Side-chain variants of a nanobody against a minor tail protein

The site on this minor tail protein posed a mixed chemical problem. A binder had to cover a largely nonpolar helical face and the neighboring strands while also accommodating a C-terminal loop in which hydrophobic, acidic and hydroxyl-bearing residues lay side by side.

Target sequence: MAGAADAFKIAAVEAIGALGGLISLHSGDPGTTGANEISGGSYSRLTTTWGSGAIVSGGPNNGKARIVGSTLQFNVPGGTSISYYSVRASNGTFLYARPLTPGVTLNADGVVDVTPEHVYDLETS

Starting nanobody: QLQLVESGGGLVQAGGSMRLSCAASRNIANAAVGWHRQAPGKQRELVAKILLTVTYYADSVKGRFTISRDNTKNTVYLQMNSLKVEDTAVYYCAAIDFETRRKYWGQGTQVTVSS

In silico complex, binder last:
Amino acid sequence: MAGAADAFKIAAVEAIGALGGLISLHSGDPGTTGANEISGGSYSRLTTTWGSGAIVSGGPNNGKARIVGSTLQFNVPGGTSISYYSVRASNGTFLYARPLTPGVTLNADGVVDVTPEHVYDLETS
Amino acid sequence: QLQLVESGGGLVQAGGSMRLSCAASRNIANAAVGWHRQAPGKQRELVAKILLTVTYYADSVKGRFTISRDNTKNTVYLQMNSLKVEDTAVYYCAAIDFETRRKYWGQGTQVTVSS
Repeated sequence: MAGAADAFKIAAVEAIGALGGLISLHSGDPGTTGANEISGGSYSRLTTTWGSGAIVSGGPNNGKARIVGSTLQFNVPGGTSISYYSVRASNGTFLYARPLTPGVTLNADGVVDVTPEHVYDLETS
Repeated sequence: QLQLVESGGGLVQAGGSMRLSCAASRNIANAAVGWHRQAPGKQRELVAKILLTVTYYADSVKGRFTISRDNTKNTVYLQMNSLKVEDTAVYYCAAIDFETRRKYWGQGTQVTVSS
């Protein structure tokens, strides 16, 4: 893709990051409403800080723009499975979800590190 | 379900202007929306796209076409100025829902530019 197309993708992913950075964890697909959020223990939603967008080199996302958030350390109660996270506006409004790959299952209370990211993949072509 | 309905096409003389509208059946403020066109005997091509406030234009239309959105009306526009005969095509609106990533197409509107 031409350099102007890369500039669009970078600007797009940065605009998406600017919608919000409040992260929630989910034991199943959040859908479009934020379903299946985990609860209990000392779990609470945490806010990431998005970095600058960049074009990915290599792998399945080669050539796409990506934005990466600061790593978050969630307190997660034992007996919890986590397979998704959701990104929310600062007021808690659900924006979108991403699979957590790989998922995590905890046998005891623990800390789960999540580094949120968004890859621009909204091509109308 | 998201329905997209294009309107505003028709016959226009070269050098003229026309505005296409893509009306969505629900809120598309966070959707990626693109205008594509297909001339007879040619493959469909991307003309312009918008996500939030970020825009992109194909080289063949840059400086002549402007994509914009009015979120209060759930509508995306394509303002086409300095029209040329080669702009003659069926113009399609496409959108990808941000939350579900489902892709939707309108039925198209004909634009015919006469010399």

All structures and effects on binding were computed, so they are presumably sensible estimates, but none was measured. Residues are numbered sequentially along each chain, without an antibody numbering scheme. Each step mutated the template, meaning the best nanobody up to that point, and was compared with it.

The first step was L52→W + F98→Y. In CDR2, L52 lay against target A15, I16 and L19, while F98 in CDR3 touched target I16, L19, Y96 and L122. The variant ranked lower and could not be placed reliably on the target. Added bulk or polarity may have disturbed this hydrophobic patch, but the effects of the two mutations could not be separated.

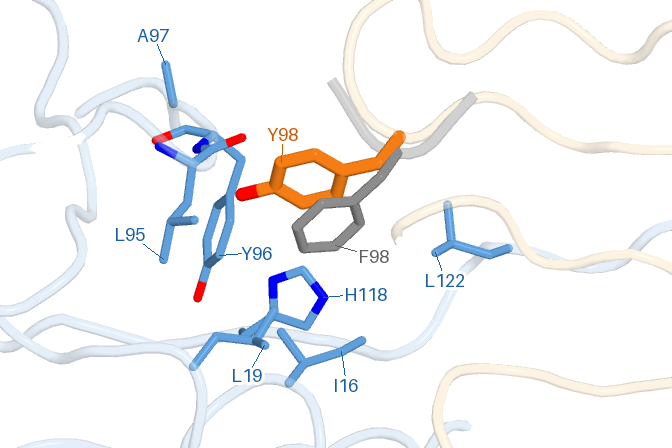
F98→Y overlaid on the template pose, with the old side chain gray, the new one orange and target residues, including I16, L19, Y96 and L122, blue. In every panel, a dashed line is a polar contact in that particular model; the text follows the consensus of the predictions, so the two can differ.

I96→M changed a CDR3 residue that rested on target L122, E123 and T124. The prediction was about level, and isoleucine stayed. Methionine touched target S125 instead. Binder L46 gained contact with target L122 as binder L51 and F98 lost it, suggesting a rearrangement with little net benefit.

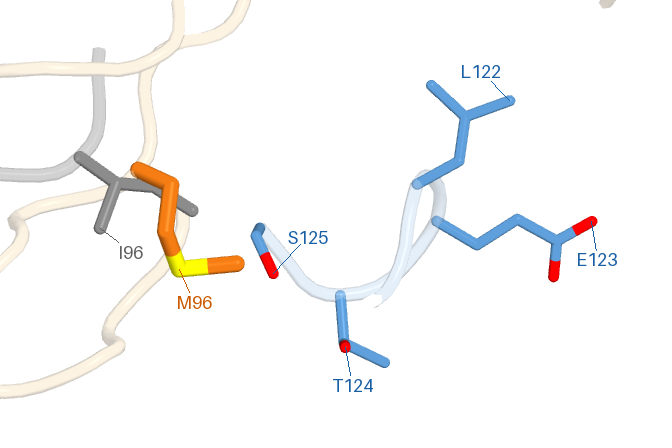
I96→M beside target L122, E123, T124 and S125.

F98→L removed the aromatic ring that met target I16, L19, Y96 and L122. This variant came out far ahead in the prediction and became the template. Leucine kept target I16, Y96 and L122 but no longer reached L19. The smaller aliphatic side chain probably fitted more easily where helix, strand and loop converged.

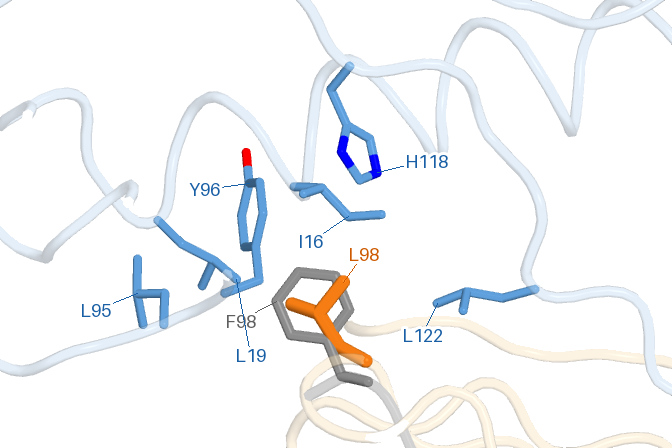
F98→L among target I16, L19, Y96 and L122.

V54→P altered a CDR2 residue seated on target F8 and A11. It ranked far lower, with no dependable binding pose. Proline restricts the backbone and lacks an amide hydrogen, so it may have distorted the loop facing the helix.

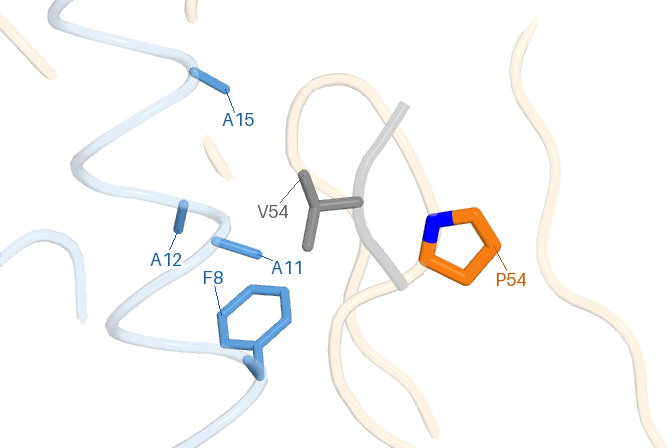
V54→P overlaid on the template pose near target F8, A11, A12 and A15.

L51→E replaced a CDR2 leucine that touched target A12, I16 and Y120. The variant underperformed severely in silico, and its position on the target was uncertain. A likely cause was the cost of stripping water from a carboxylate to set it among nonpolar side chains.

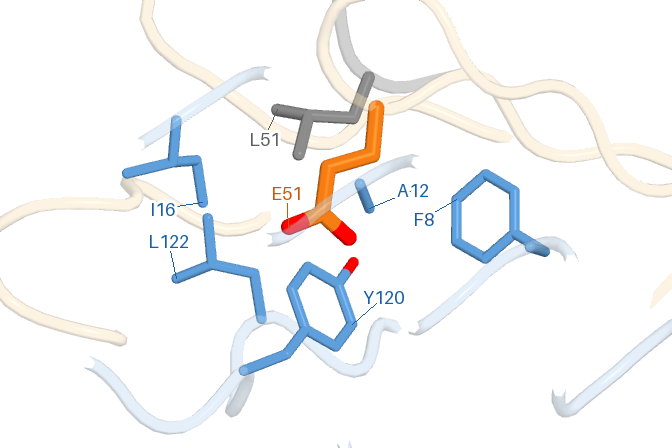
L51→E overlaid on the template pose near target A12, I16 and Y120.

E99→A shortened a CDR3 residue that only grazed target T32, F94 and L95. It ranked higher and was carried forward. Alanine remained at the margin of those residues and of target Y96, while binder I96 picked up contact with target E123. The contacts explained little, although shedding a negative charge that had no target partner may have helped.

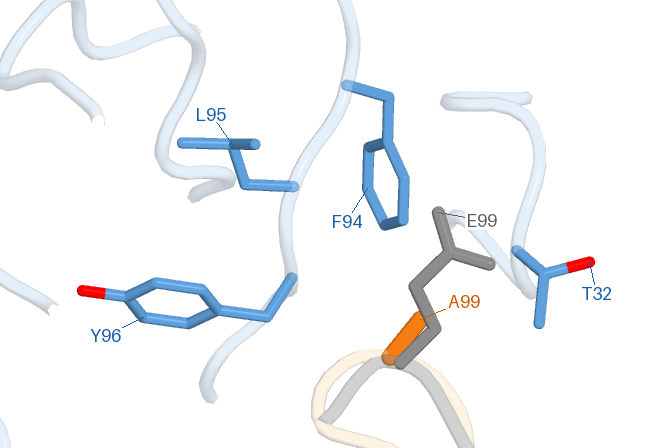
E99→A near target T32, F94, L95 and Y96.

L98→V trimmed the side chain lying between target I16, Y96 and L122. The result fell far behind in the prediction. Valine retained target Y96 and L122 but lost I16, so it was probably too short to span the gap to the helix.

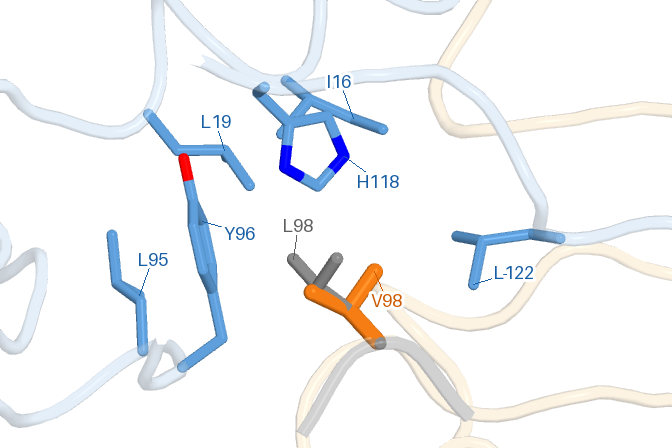
L98→V among target I16, L19, Y96 and L122.

I96→H put an imidazole where isoleucine touched target L122, E123 and T124. It ranked lower. Histidine stayed against target L122 and hydrogen-bonded to the E123 backbone, while binder A94 lost target T124. The new bond apparently did not repay the loss of nonpolar packing.

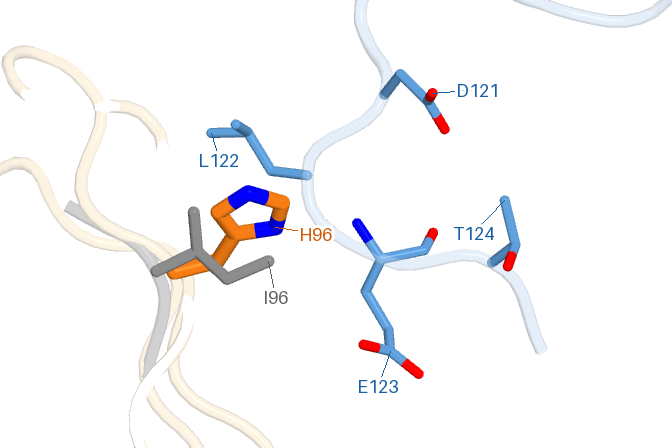
I96→H beside target D121, L122, E123 and T124.

A94→S added a hydroxyl to a CDR3 residue in contact with target T124. The ranking hardly moved, and alanine was retained. Serine hydrogen-bonded to the target T124 backbone, while binder K103 switched its own bond from there to the target E123 backbone. The exchange of partners seemed roughly even.

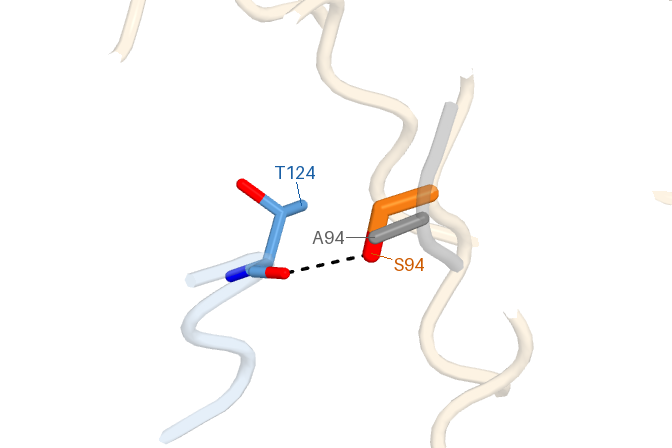
A94→S beside target T124.

I96→T placed a smaller branched residue at the contact with target L122, E123 and T124. This variant underperformed in silico. Like histidine, threonine touched target L122 and bonded to the E123 backbone, but binder H36 lost its packing against target T124 and binder K103 its hydrogen bond there. A polar residue again appeared to support the target loop less well.

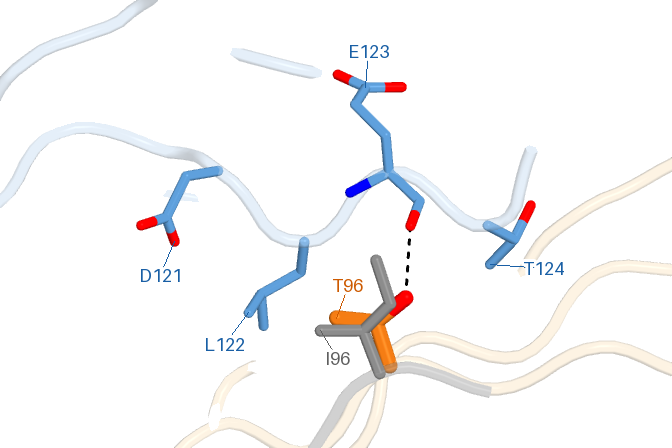
I96→T beside target D121, L122, E123 and T124.

The next step was A32→L + L51→I. In CDR1, A32 touched target L122, and L51 met target A12, I16 and Y120. The pair came out ahead in the prediction, and both mutations entered the template. L32 extended along target L122, E123 and T124, while I51 lay on target F8 and A12. Fuller coverage of the loop was a plausible reason, though neither mutation was tested alone.

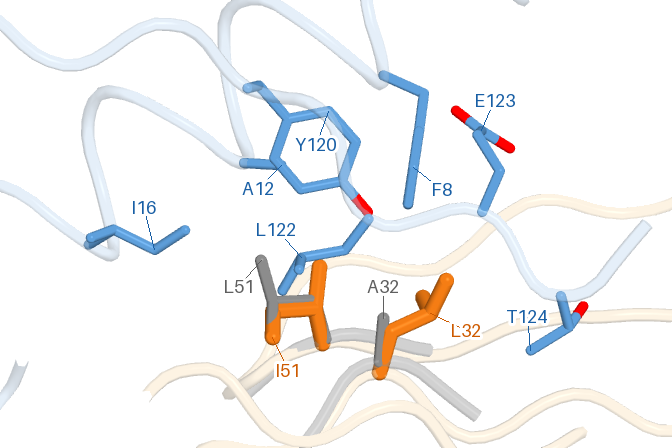
A32→L + L51→I with target F8, A12, I16, Y120 and L122 to T124.

L98→V + R101→D changed two CDR3 residues. L98 touched target I16, Y96 and L122, and R101 formed a salt bridge with target D121 while lying near the like charge of target R98. The variant ranked far lower. Valine touched only target Y120, aspartate found no stable partner, and binder A94 and K103 lost target T124. Valine alone had already been very costly in an earlier template, so any further penalty from the charge reversal was unclear.

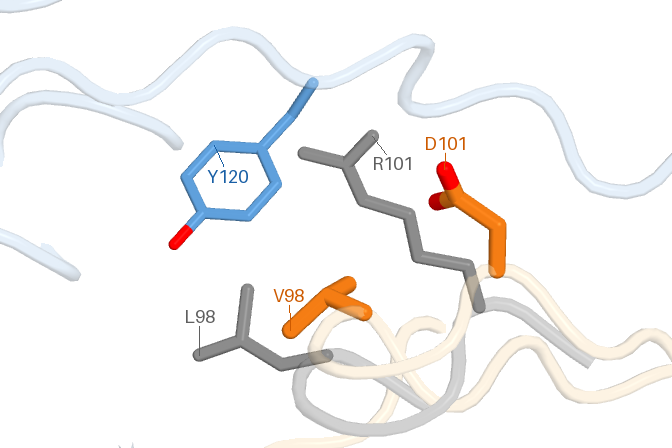
L98→V + R101→D near target Y120, with the template overlaid on the variant's pose.

I96→Y introduced a phenol ring where isoleucine now touched only target L122. It came out far behind in the prediction. Tyrosine kept that contact, but binder L32 and H36 both lost target T124, including a hydrogen bond from H36. The ring may have pushed the target loop away from these neighbors.

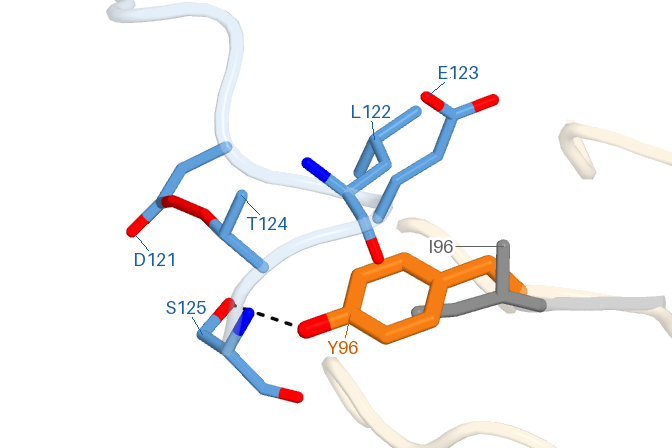
I96→Y beside target D121 to S125.

L98→F restored the starting residue at the contact with target I16, Y96 and L122. The template outperformed it in silico. Phenylalanine touched the same residues, but the salt bridge from binder K49 to target E123 disappeared, as did the bond from binder K103 to the target T124 backbone. The larger ring perhaps fitted only at the expense of nearby polar interactions.

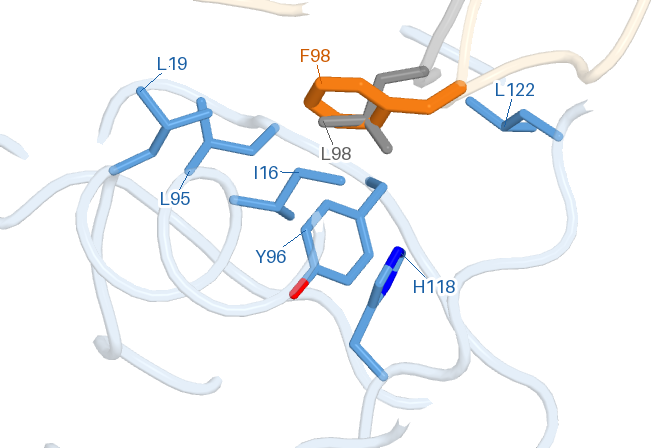
L98→F among target I16, L19, Y96 and L122.

Y56→W enlarged a CDR2 aromatic residue lying on target A4 and F8. The two designs ranked about equally, leaving the template unchanged. Tryptophan touched only target F8, and binder K103 gained a bond to the target S125 backbone. The extra ring surface seemed to add little.

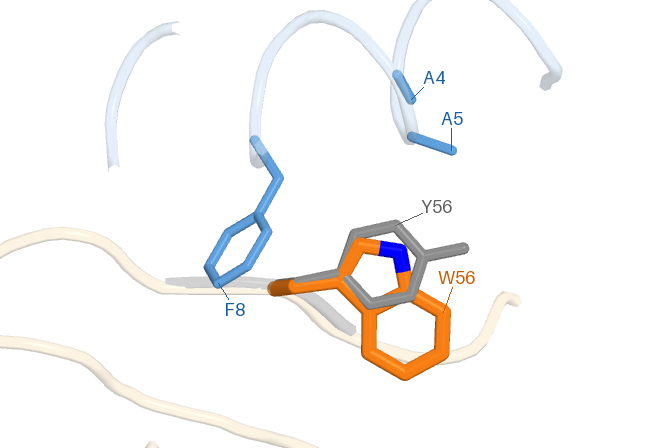
Y56→W near target A4, A5 and F8.

In T55→I + R101→Q, the CDR2 threonine had only brushed target F8, while the arginine had paired with target D121 near target R98. The combination ranked lower. I55 remained peripheral, and Q101 lay against target L122 without a salt bridge. Losing that ion pair probably outweighed any relief of charge repulsion, although an effect of I55 could not be excluded.

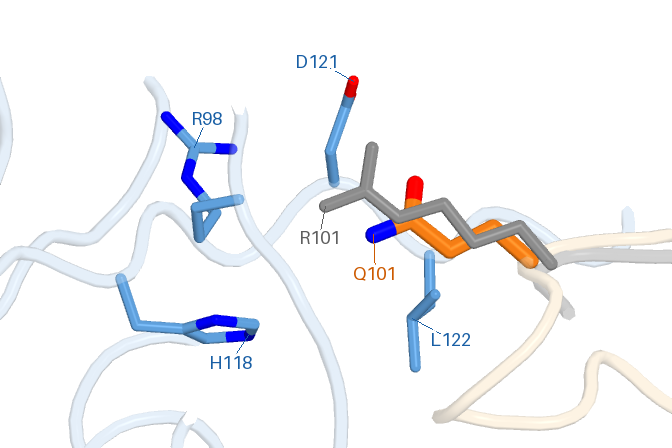
R101→Q near target R98, H118, D121 and L122.

Y56→R brought a positive charge to the contact with target A4 and F8. It came out behind in the prediction. Arginine nevertheless touched target A4, A5 and F8 and hydrogen-bonded to the A4 backbone, so the contacts did not explain the result. Partial burial of a charge against a nonpolar surface was one possible cost.

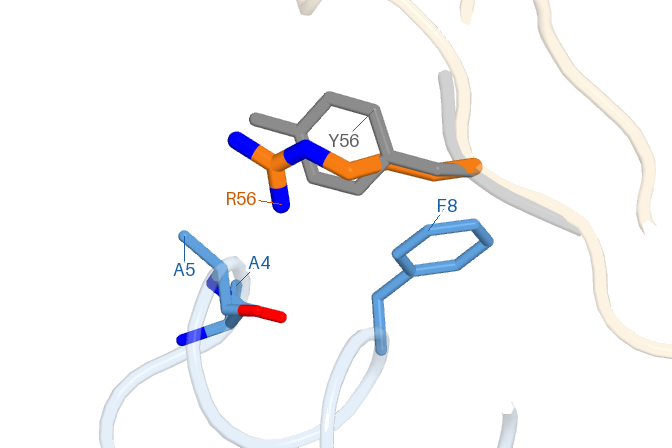
Y56→R near target A4, A5 and F8.

Y56→M exchanged the same tyrosine, on target A4 and F8, for a flexible, uncharged residue. It roughly matched the template in silico and was not adopted. Methionine lay on target A5 and F8, suggesting that this position needed nonpolar surface more than an aromatic ring.

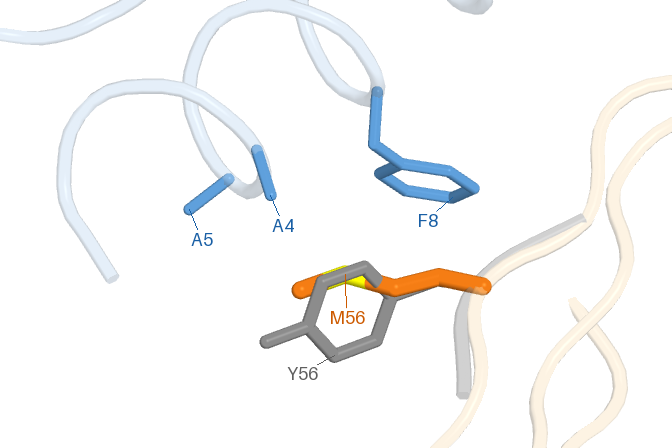
Y56→M near target A4, A5 and F8.

L52→A cut back the side chain covering target A15, I16 and L19. The variant ranked far lower. Alanine scarcely reached target A15, and the salt bridge between binder K49 and target E123 was also lost. Leucine thus appeared to anchor CDR2 on the helix.

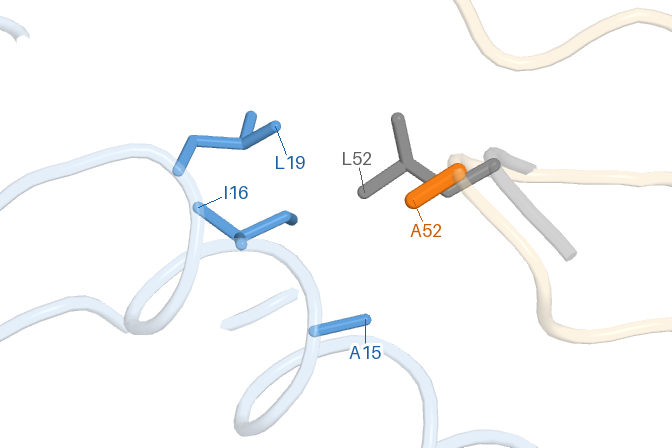
L52→A near target A15, I16 and L19.

The best design overall carried A32→L + L51→I + F98→L + E99→A. It ranked far higher than the starting nanobody, and its interface was predicted with confidence.

Final nanobody: QLQLVESGGGLVQAGGSMRLSCAASRNIANALVGWHRQAPGKQRELVAKIILTVTYYADSVKGRFTISRDNTKNTVYLQMNSLKVEDTAVYYCAAIDLATRRKYWGQGTQVTVSS

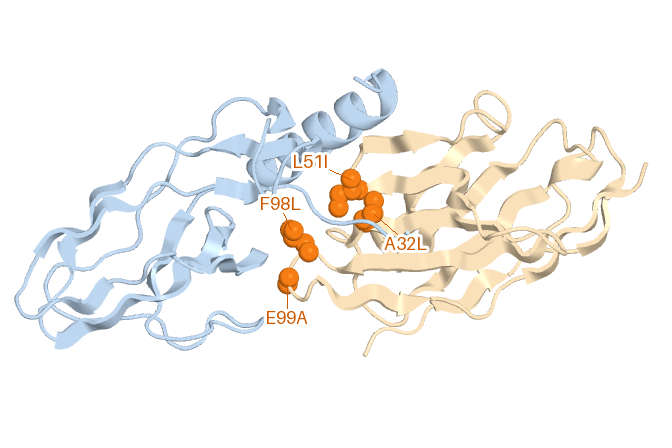
The final complex, with the target pale blue, the binder pale orange and the side chains that differ from the start as orange spheres.

The predictions favored a binder that met the target helix with hydrophobic CDR2 side chains: L52 over target A15, I16 and L19, and I51 and V54 around target F8. Binder position 56 accepted tyrosine, tryptophan or methionine. Size appeared critical at binder position 98, where leucine bridged target I16, Y96 and L122 and outranked both valine and phenylalanine.

Along the target's C-terminal loop, the favored design set aliphatic L32 and I96 against target L122, with methionine tolerated at binder position 96 in the starting design. Polar contacts surrounded them, with binder K49 and R101 paired to target E123 and D121, and binder H36 and K103 hydrogen-bonded to target T124. Alanine was preferred to glutamate at the binder's peripheral position 99. Within the binder, the predictions argued against a negative charge at 51, a positive one at 56, proline at 54, shortening of 52 or 98, polar or aromatic residues at 96 and, less certainly, giving up the salt bridge at 101.